User: How does a binder grip a row of beta strands where aromatic rings lie among small and polar side chains? That is the problem for a 63-residue minibinder against a DUF3060 domain-containing protein from an Alphaproteobacteria bacterium.

Target: MARRASVFAAVLAGAAGMTAAAQASVNFAGTNSSFAGDCGGQDASLAGSGNAVTIRGDCRSLQIFGDGNRVLVDMAAGGSIKVYGSNNQVSWSSQGEVEVTTNGPGNTVSRAR

Starting binder: SLSFATKFLKRLNEYVPDLSDSEKIKIIYKIIEENPDLSDEELSEKYSSPEAVKETAERILSE

Folding the sequences together gives this model.
């Protein structure tokens, strides 16, 4: 005859939480590849051709260098997108305004939300 | 036709293997920044040789 009753008292230790979140920029360079990342409120940069890229995290900046990339990005309000190359498609979402600069032919940069 | 960035990235991968994505992007960004008056075609020609690619990559990464 085995009887077990276990009561675990949870001890609440009060600790002042210090969170120093190390935020790192996203950098992706590839060819005909897929990438998904989180810029953590910082910068994102993409180089290459024919890539399918999804970046979350309300990026303050996005730079694209190359051709034929398809990008979905969450941008911070007041952020910026710069596209340098040709035939890139960028769909961005933001809680506010985003500055867009394109250099080269055939780039499409449009707001999704 | 391919942009400078696309052509240069292929040359980097060929002539300077084992660079990180961050290093490749830094090099491309710095070249464009240093040459604000050059067209894509002019940039592509200036950085077409293995020697130009290697020397420029080494210089920028040492900065």
């Amino acid at each position: 005859m085995a009887r077990r009753a276990s009561v675990f008292a949870a001890v609440l230790a009060g600790a002042a939480g210090m969170t120093a979140a190390a935020q790192a920029s996203v950098n992706f360079a590839g060819t005909n590849s897929s990438f998904a990342g989180d810029c953590g409120g910082q910068d994102a940069s993409l180089a290459g051709s024919g890539n399918a890229v999804t970046i979350r995290g309300d990026c303050r900046s996005l730079q694209i260098f190359g051709d034929g990339n398809r990008v979905l990005v969450d941008m911070a309000a007041g952020g910026s997108i710069k596209v340098y190359g040709s035939n890139n498609q960028v769909s961005w979402s933001s809680q506010g305004e985003v500055e867009v600069t394109t250099n080269g032919p055939g780039n499409t940069v449009s707001r999704a939300r | 036709s391919l942009s400078f960035a696309t052509k240069f990235l292929k040359r980097l991968n060929e002539y300077v293997p084992d660079l990180s994505d961050s290093e490749k992007i830094k090099i491309i960004y710095k070249i464009i920044e240093e040459n604000p008056d050059l067209s894509d075609e002019e940039l592509s020609e200036k950085y077409s040789s293995p020697e130009a690619v290697k020397e420029t990559a080494e210089r920028i990464l040492s900065e």

Reply: It has to cover the nonpolar surface while leaving polar groups with hydrogen-bond partners. Every structure and effect on binding here is computed, not measured.

At the start, binder Ser3 and Thr6 hydrogen-bond to target Asp67. Binder Ala5, Ile28, Tyr29 and Ile32 surround target Phe65, while binder Asp21, Ser22 and Ile25 meet the target strand from Asn27 to Ala29. Each variant is built on and compared with the template, the best design so far.

User: Claim: the variant with L9F and I25V is a better binder than the template. Agree or disagree?

Reply: Disagree; it is predicted to bind far worse. Binder Leu9, in helix 1, grazes the target around Ala47, and binder Ile25, in helix 2, rests against target Asn27, Phe28, Ser45 and Leu46. The variant has no reliable placement, and the two replacements' effects cannot be separated here.

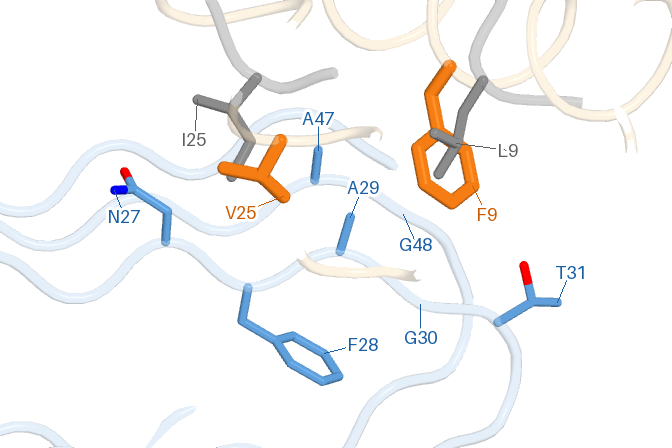
L9F and I25V near target Asn27, Ala29 and Ala47, with old side chains gray, new ones orange and target residues blue. Each close-up shows one of several predicted models, with close polar atoms joined by dashes; only those that persist from model to model count as bonds in the text.

User: Does D21Q give better affinity than the template has?

Reply: No, far poorer predicted affinity. In helix 2, glutamine keeps aspartate's contact with target Phe28 and its hydrogen bond to the target's Ala29 backbone, but no longer nestles against that alanine. The shorter, charged side chain may fit better.

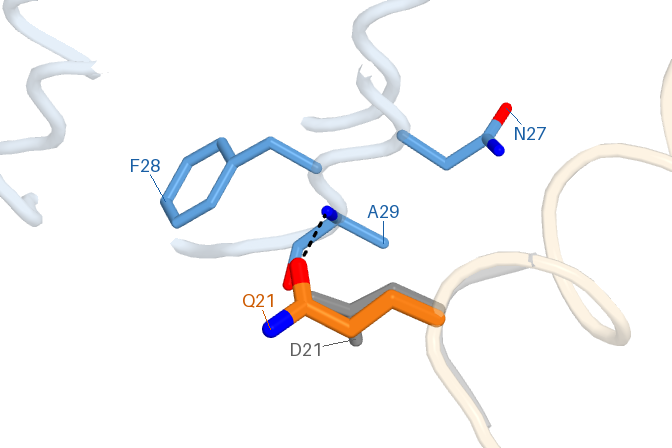
D21Q beside target Asn27, Phe28 and Ala29.

User: Does V53I make this binder stickier?

Reply: Yes, it is predicted to be stickier, so V53I joins the template. Neither side chain at this helix 4 position touches the target consistently, leaving the gain unexplained by contacts.

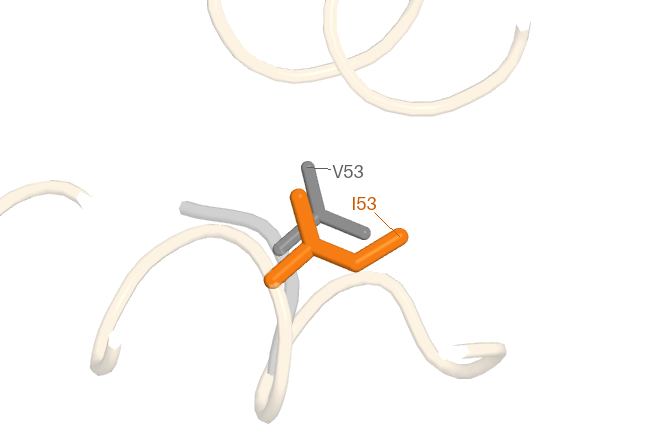
V53I, with no target residue close enough to draw.

User: Would K24E make the binder better?

Reply: Probably not; it looks far worse in the prediction. Binder Lys24, in helix 2, only brushes target Ala29, yet with glutamate the binding arrangement becomes uncertain. The charge reversal may matter, since so light a contact explains little.

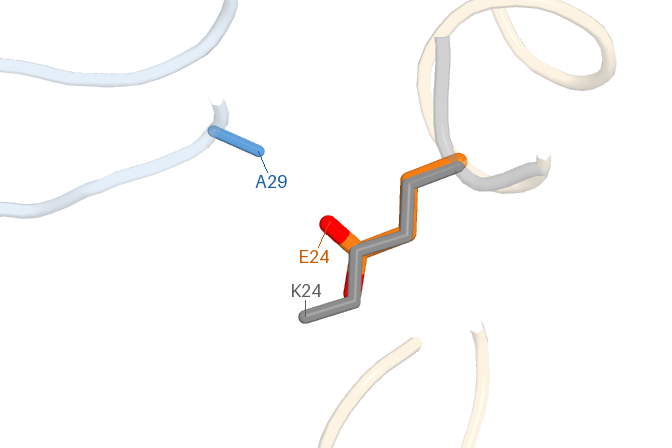
K24E near target Ala29, laid onto the template's pose.

User: Could I25R with I32F weaken the interaction?

Reply: Yes, it is expected to weaken it greatly. Binder Arg25 adds hydrogen bonds to target Asn27, Ser45 and the Phe28 backbone, and binder Phe32 reaches target Asn103 as well as Phe65 and Tyr84. However, binder Thr6 and Asp21 lose their bonds to the target backbone, which may outweigh the additions.

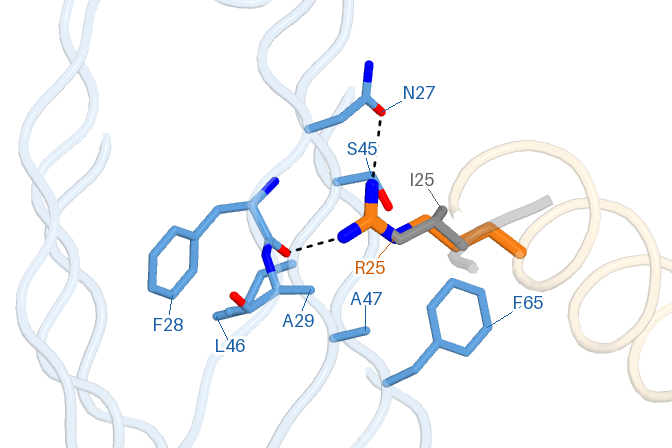
I25R among target Asn27, Phe28 and Ser45.

User: Claim: the I25L variant binds better than the template. Agree or disagree?

Reply: Disagree; its computed binding is worse. Isoleucine touches target Asn27 and Ser45, whereas leucine gives up Asn27 and adds target Ala29, Leu46, Ala47 and Phe65. Where the side chain branches may matter more than how widely it reaches.

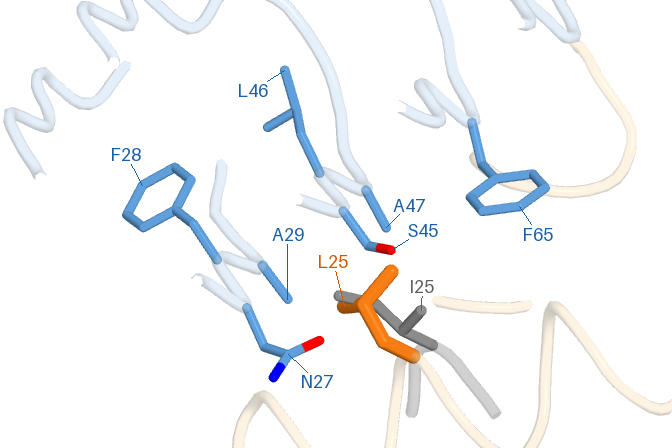
I25L among target Asn27, Ser45, Ala47 and Phe65.

User: Do S3I and Y29R together improve affinity?

Reply: No, modelled affinity is far poorer. In the binder's opening loop, Ile3 keeps the backbone hydrogen bond to target Asp67 but lacks the hydroxyl for serine's side-chain bond. Binder Arg29, in helix 2, stays against target Phe65 and gains hydrogen bonds to target Ser45 and Gln63. The missing hydroxyl is a plausible cause, but neither replacement is isolated.

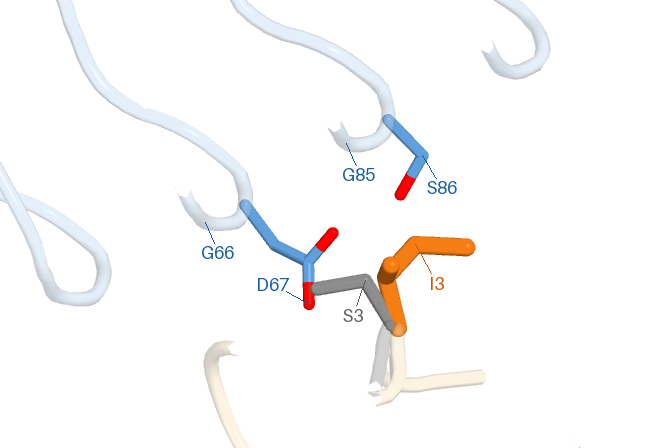
S3I beside target Asp67 and Gly85.

User: Does I28T make the binder stickier?

Reply: No, it is predicted to be far less sticky. Binder Ile28, in helix 2, leans on target Phe65; threonine holds no lasting contact, and the binder shifts. A smaller, polar side chain probably covers the ring poorly.

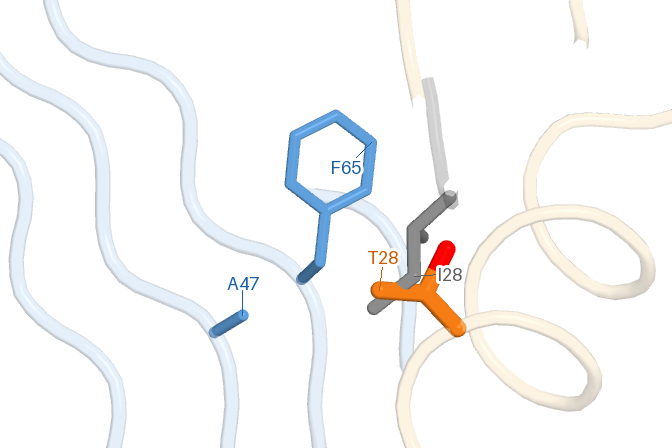
I28T near target Ala47 and Phe65.

User: Would D21F with I25S make the binder better?

Reply: Probably not; the prediction looks far worse and offers no dependable pose. The pair removes both the aspartate that bonds to target Ala29 and the isoleucine that covers target Asn27 and Ser45. Either loss could contribute.

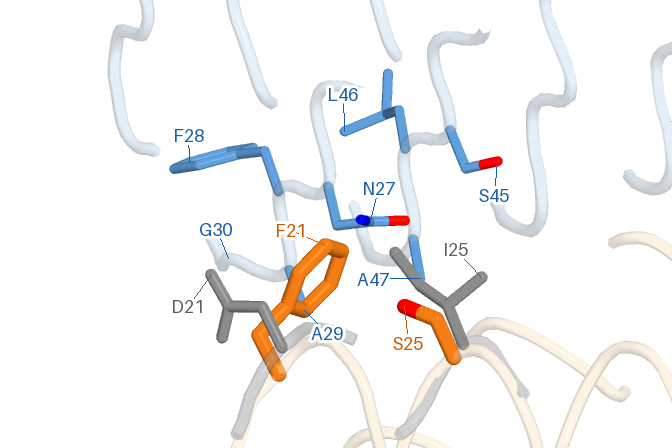
D21F and I25S near target Asn27, Ala29 and Ser45, laid onto the template's pose.

User: Could A5V with L9F weaken the interaction?

Reply: Yes, a large weakening is predicted. Binder position 5 keeps target Phe65 and adds Gly66, while binder position 9 extends from target Ala47 to Ala29, Gly30 and Gly48. Helix 1 may lack room for the combined bulk.

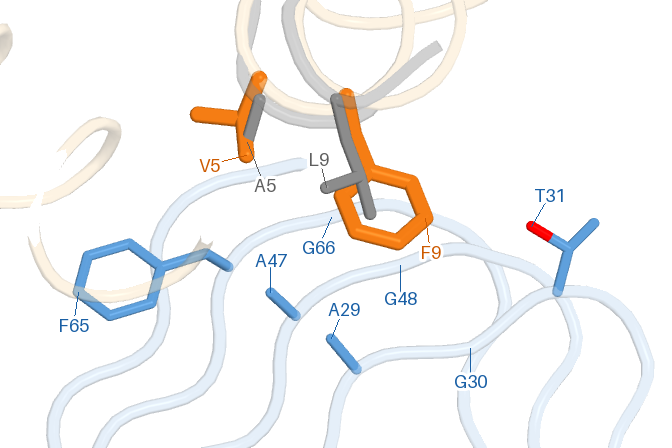
A5V and L9F facing target Ala29, Ala47, Phe65 and Gly66.

User: Claim: I25R alone gives a better binder than the template. Agree or disagree?

Reply: Disagree; computed binding is far worse. Isoleucine's fit against target Asn27 and Ser45 gives way to an uncertain placement. Arginine is thus unfavorable even without I32F, perhaps because its long, charged side chain is costly to bury.

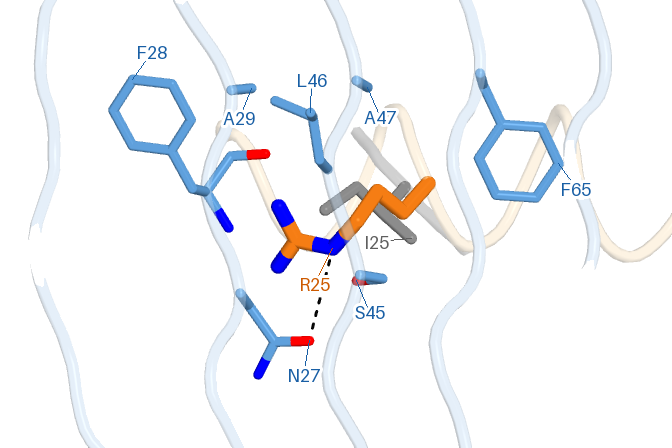
I25R near target Asn27, Ser45 and Phe65.

User: Does A5L give better affinity?

Reply: No, far poorer predicted affinity. Leucine touches target Gly66 as well as Phe65, but binder Thr6 loses its hydrogen bond to the target's Asp67 backbone. The larger side chain may wedge this end of the helix away.

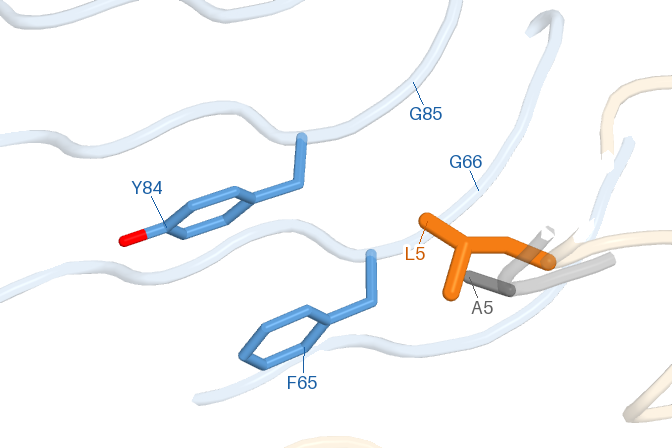
A5L beside target Phe65, Gly66 and Tyr84.

User: Does P36E make the binder stickier?

Reply: Yes, stickier as modelled, and P36E joins V53I in the template. Neither proline nor glutamate in this loop steadily meets the target, so contacts give no explanation. Loop flexibility or overall charge might play a part.

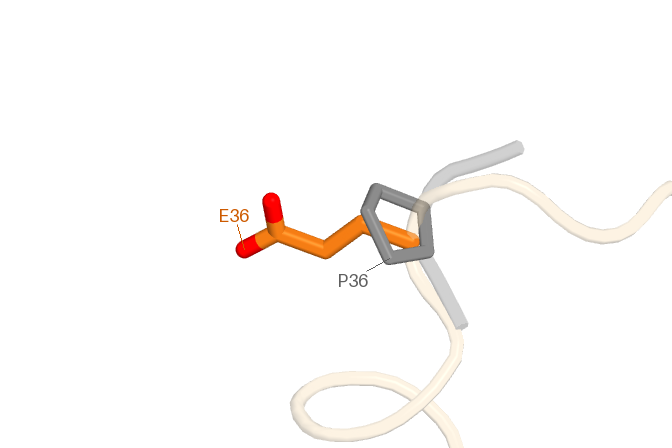
P36E, with no target residue within drawing range.

User: Would L9F alone make the binder better?

Reply: Probably not; its predicted binding looks far worse. Binder Leu9 sits against target Ala47, and with phenylalanine no trustworthy pose emerges. Both earlier variants containing L9F also fare badly, suggesting the ring is too bulky here.

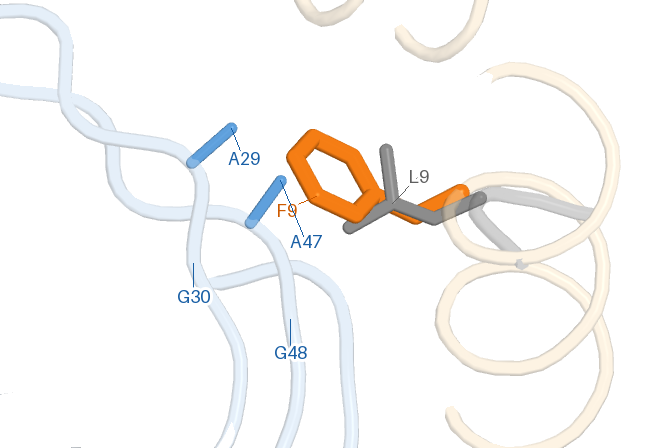
L9F near target Ala47 and Gly48, laid onto the template's pose.

User: Could A5P with Y29R weaken the interaction?

Reply: Unlikely; the pair is predicted to strengthen it, and both enter the template. Binder Pro5 keeps target Phe65 and adds Tyr84; proline is compact and often suits the start of a helix. Binder Arg29 trades tyrosine's packing against target Gln63 for hydrogen bonds to target Gln63 and Ser45, still touching Phe65. Binder Ser3 also gains contact with target Gly85. Neither replacement earns sole credit, and the same arginine bonds appear in the much poorer variant with S3I.

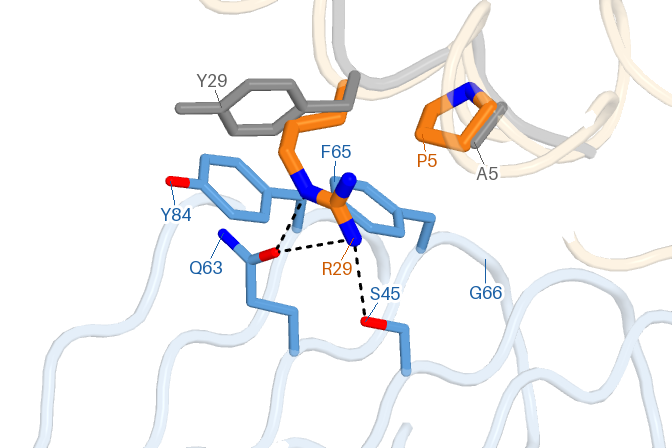
A5P and Y29R facing target Ser45, Gln63, Phe65 and Tyr84.

User: Claim: the variant with L2K and I25M binds better than the template. Agree or disagree?

Reply: Disagree; it is expected to bind worse. Binder position 2, in the opening loop, only skims target Asp67 either way. Methionine keeps isoleucine's partners and adds target Ala29 and Phe65, but the binder moves. Its length may disturb the fit, though L2K could also contribute.

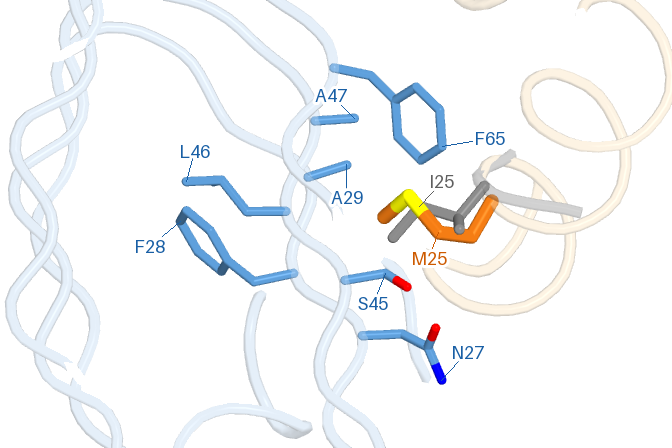
I25M near target Asn27, Ala29 and Phe65, with the old binder laid onto the new pose.

User: Does I25F give better affinity than the template has?

Reply: No, computed affinity is far poorer. Phenylalanine retains isoleucine's contacts and reaches target Phe65, but binder Asp21 loses target Phe28, and binder Ser22 loses target Asn27. The ring may lift its neighbors off the strand.

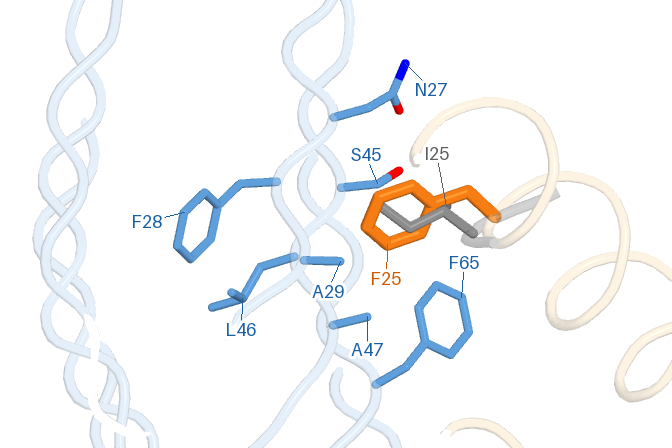
I25F among target Asn27, Phe28, Ser45 and Phe65.

User: Which design is best overall?

Reply: The one carrying A5P, Y29R, P36E and V53I, which has a confidently modelled interface and is predicted to bind far better than the starting binder.

Final sequence: SLSFPTKFLKRLNEYVPDLSDSEKIKIIRKIIEENEDLSDEELSEKYSSPEAIKETAERILSE

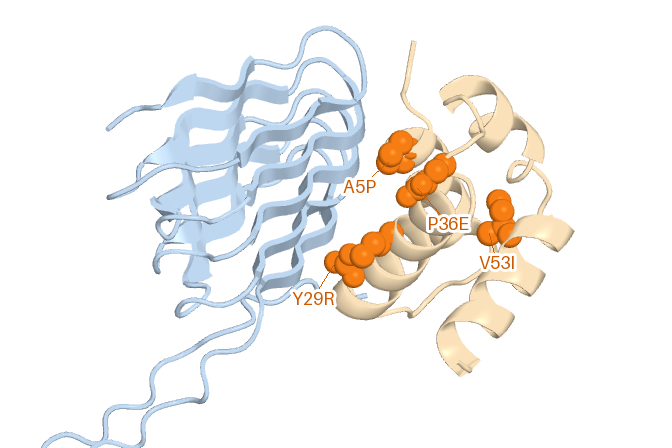
The final complex, with the target pale blue, the binder pale orange and side chains that differ from the start as orange spheres.

User: What does this target want from a binder?

Reply: The predictions favor nonpolar cover for target Phe65 from binder Pro5, Ile28 and Ile32, with Pro5 and Ile32 also meeting target Tyr84. Hydrogen bonds surround this patch: binder Ser3 and Thr6 offer hydroxyls to target Asp67, binder Asp21 meets the target's Ala29 backbone, and binder Arg29 reaches target Ser45 and Gln63. Pro5 and Arg29 are supported only as a pair.

They also favor leucine at binder position 9 and isoleucine at 25, where every variant with another residue fares worse. Away from the interface, binder Glu36 and Ile53 help for unclear reasons.

They argue against leucine at binder position 5, phenylalanine at 9 or 25, glutamine at 21, glutamate at 24, arginine at 25 and threonine at 28. On these strands, a close fit that preserves neighboring contacts appears to count for more than extra reach.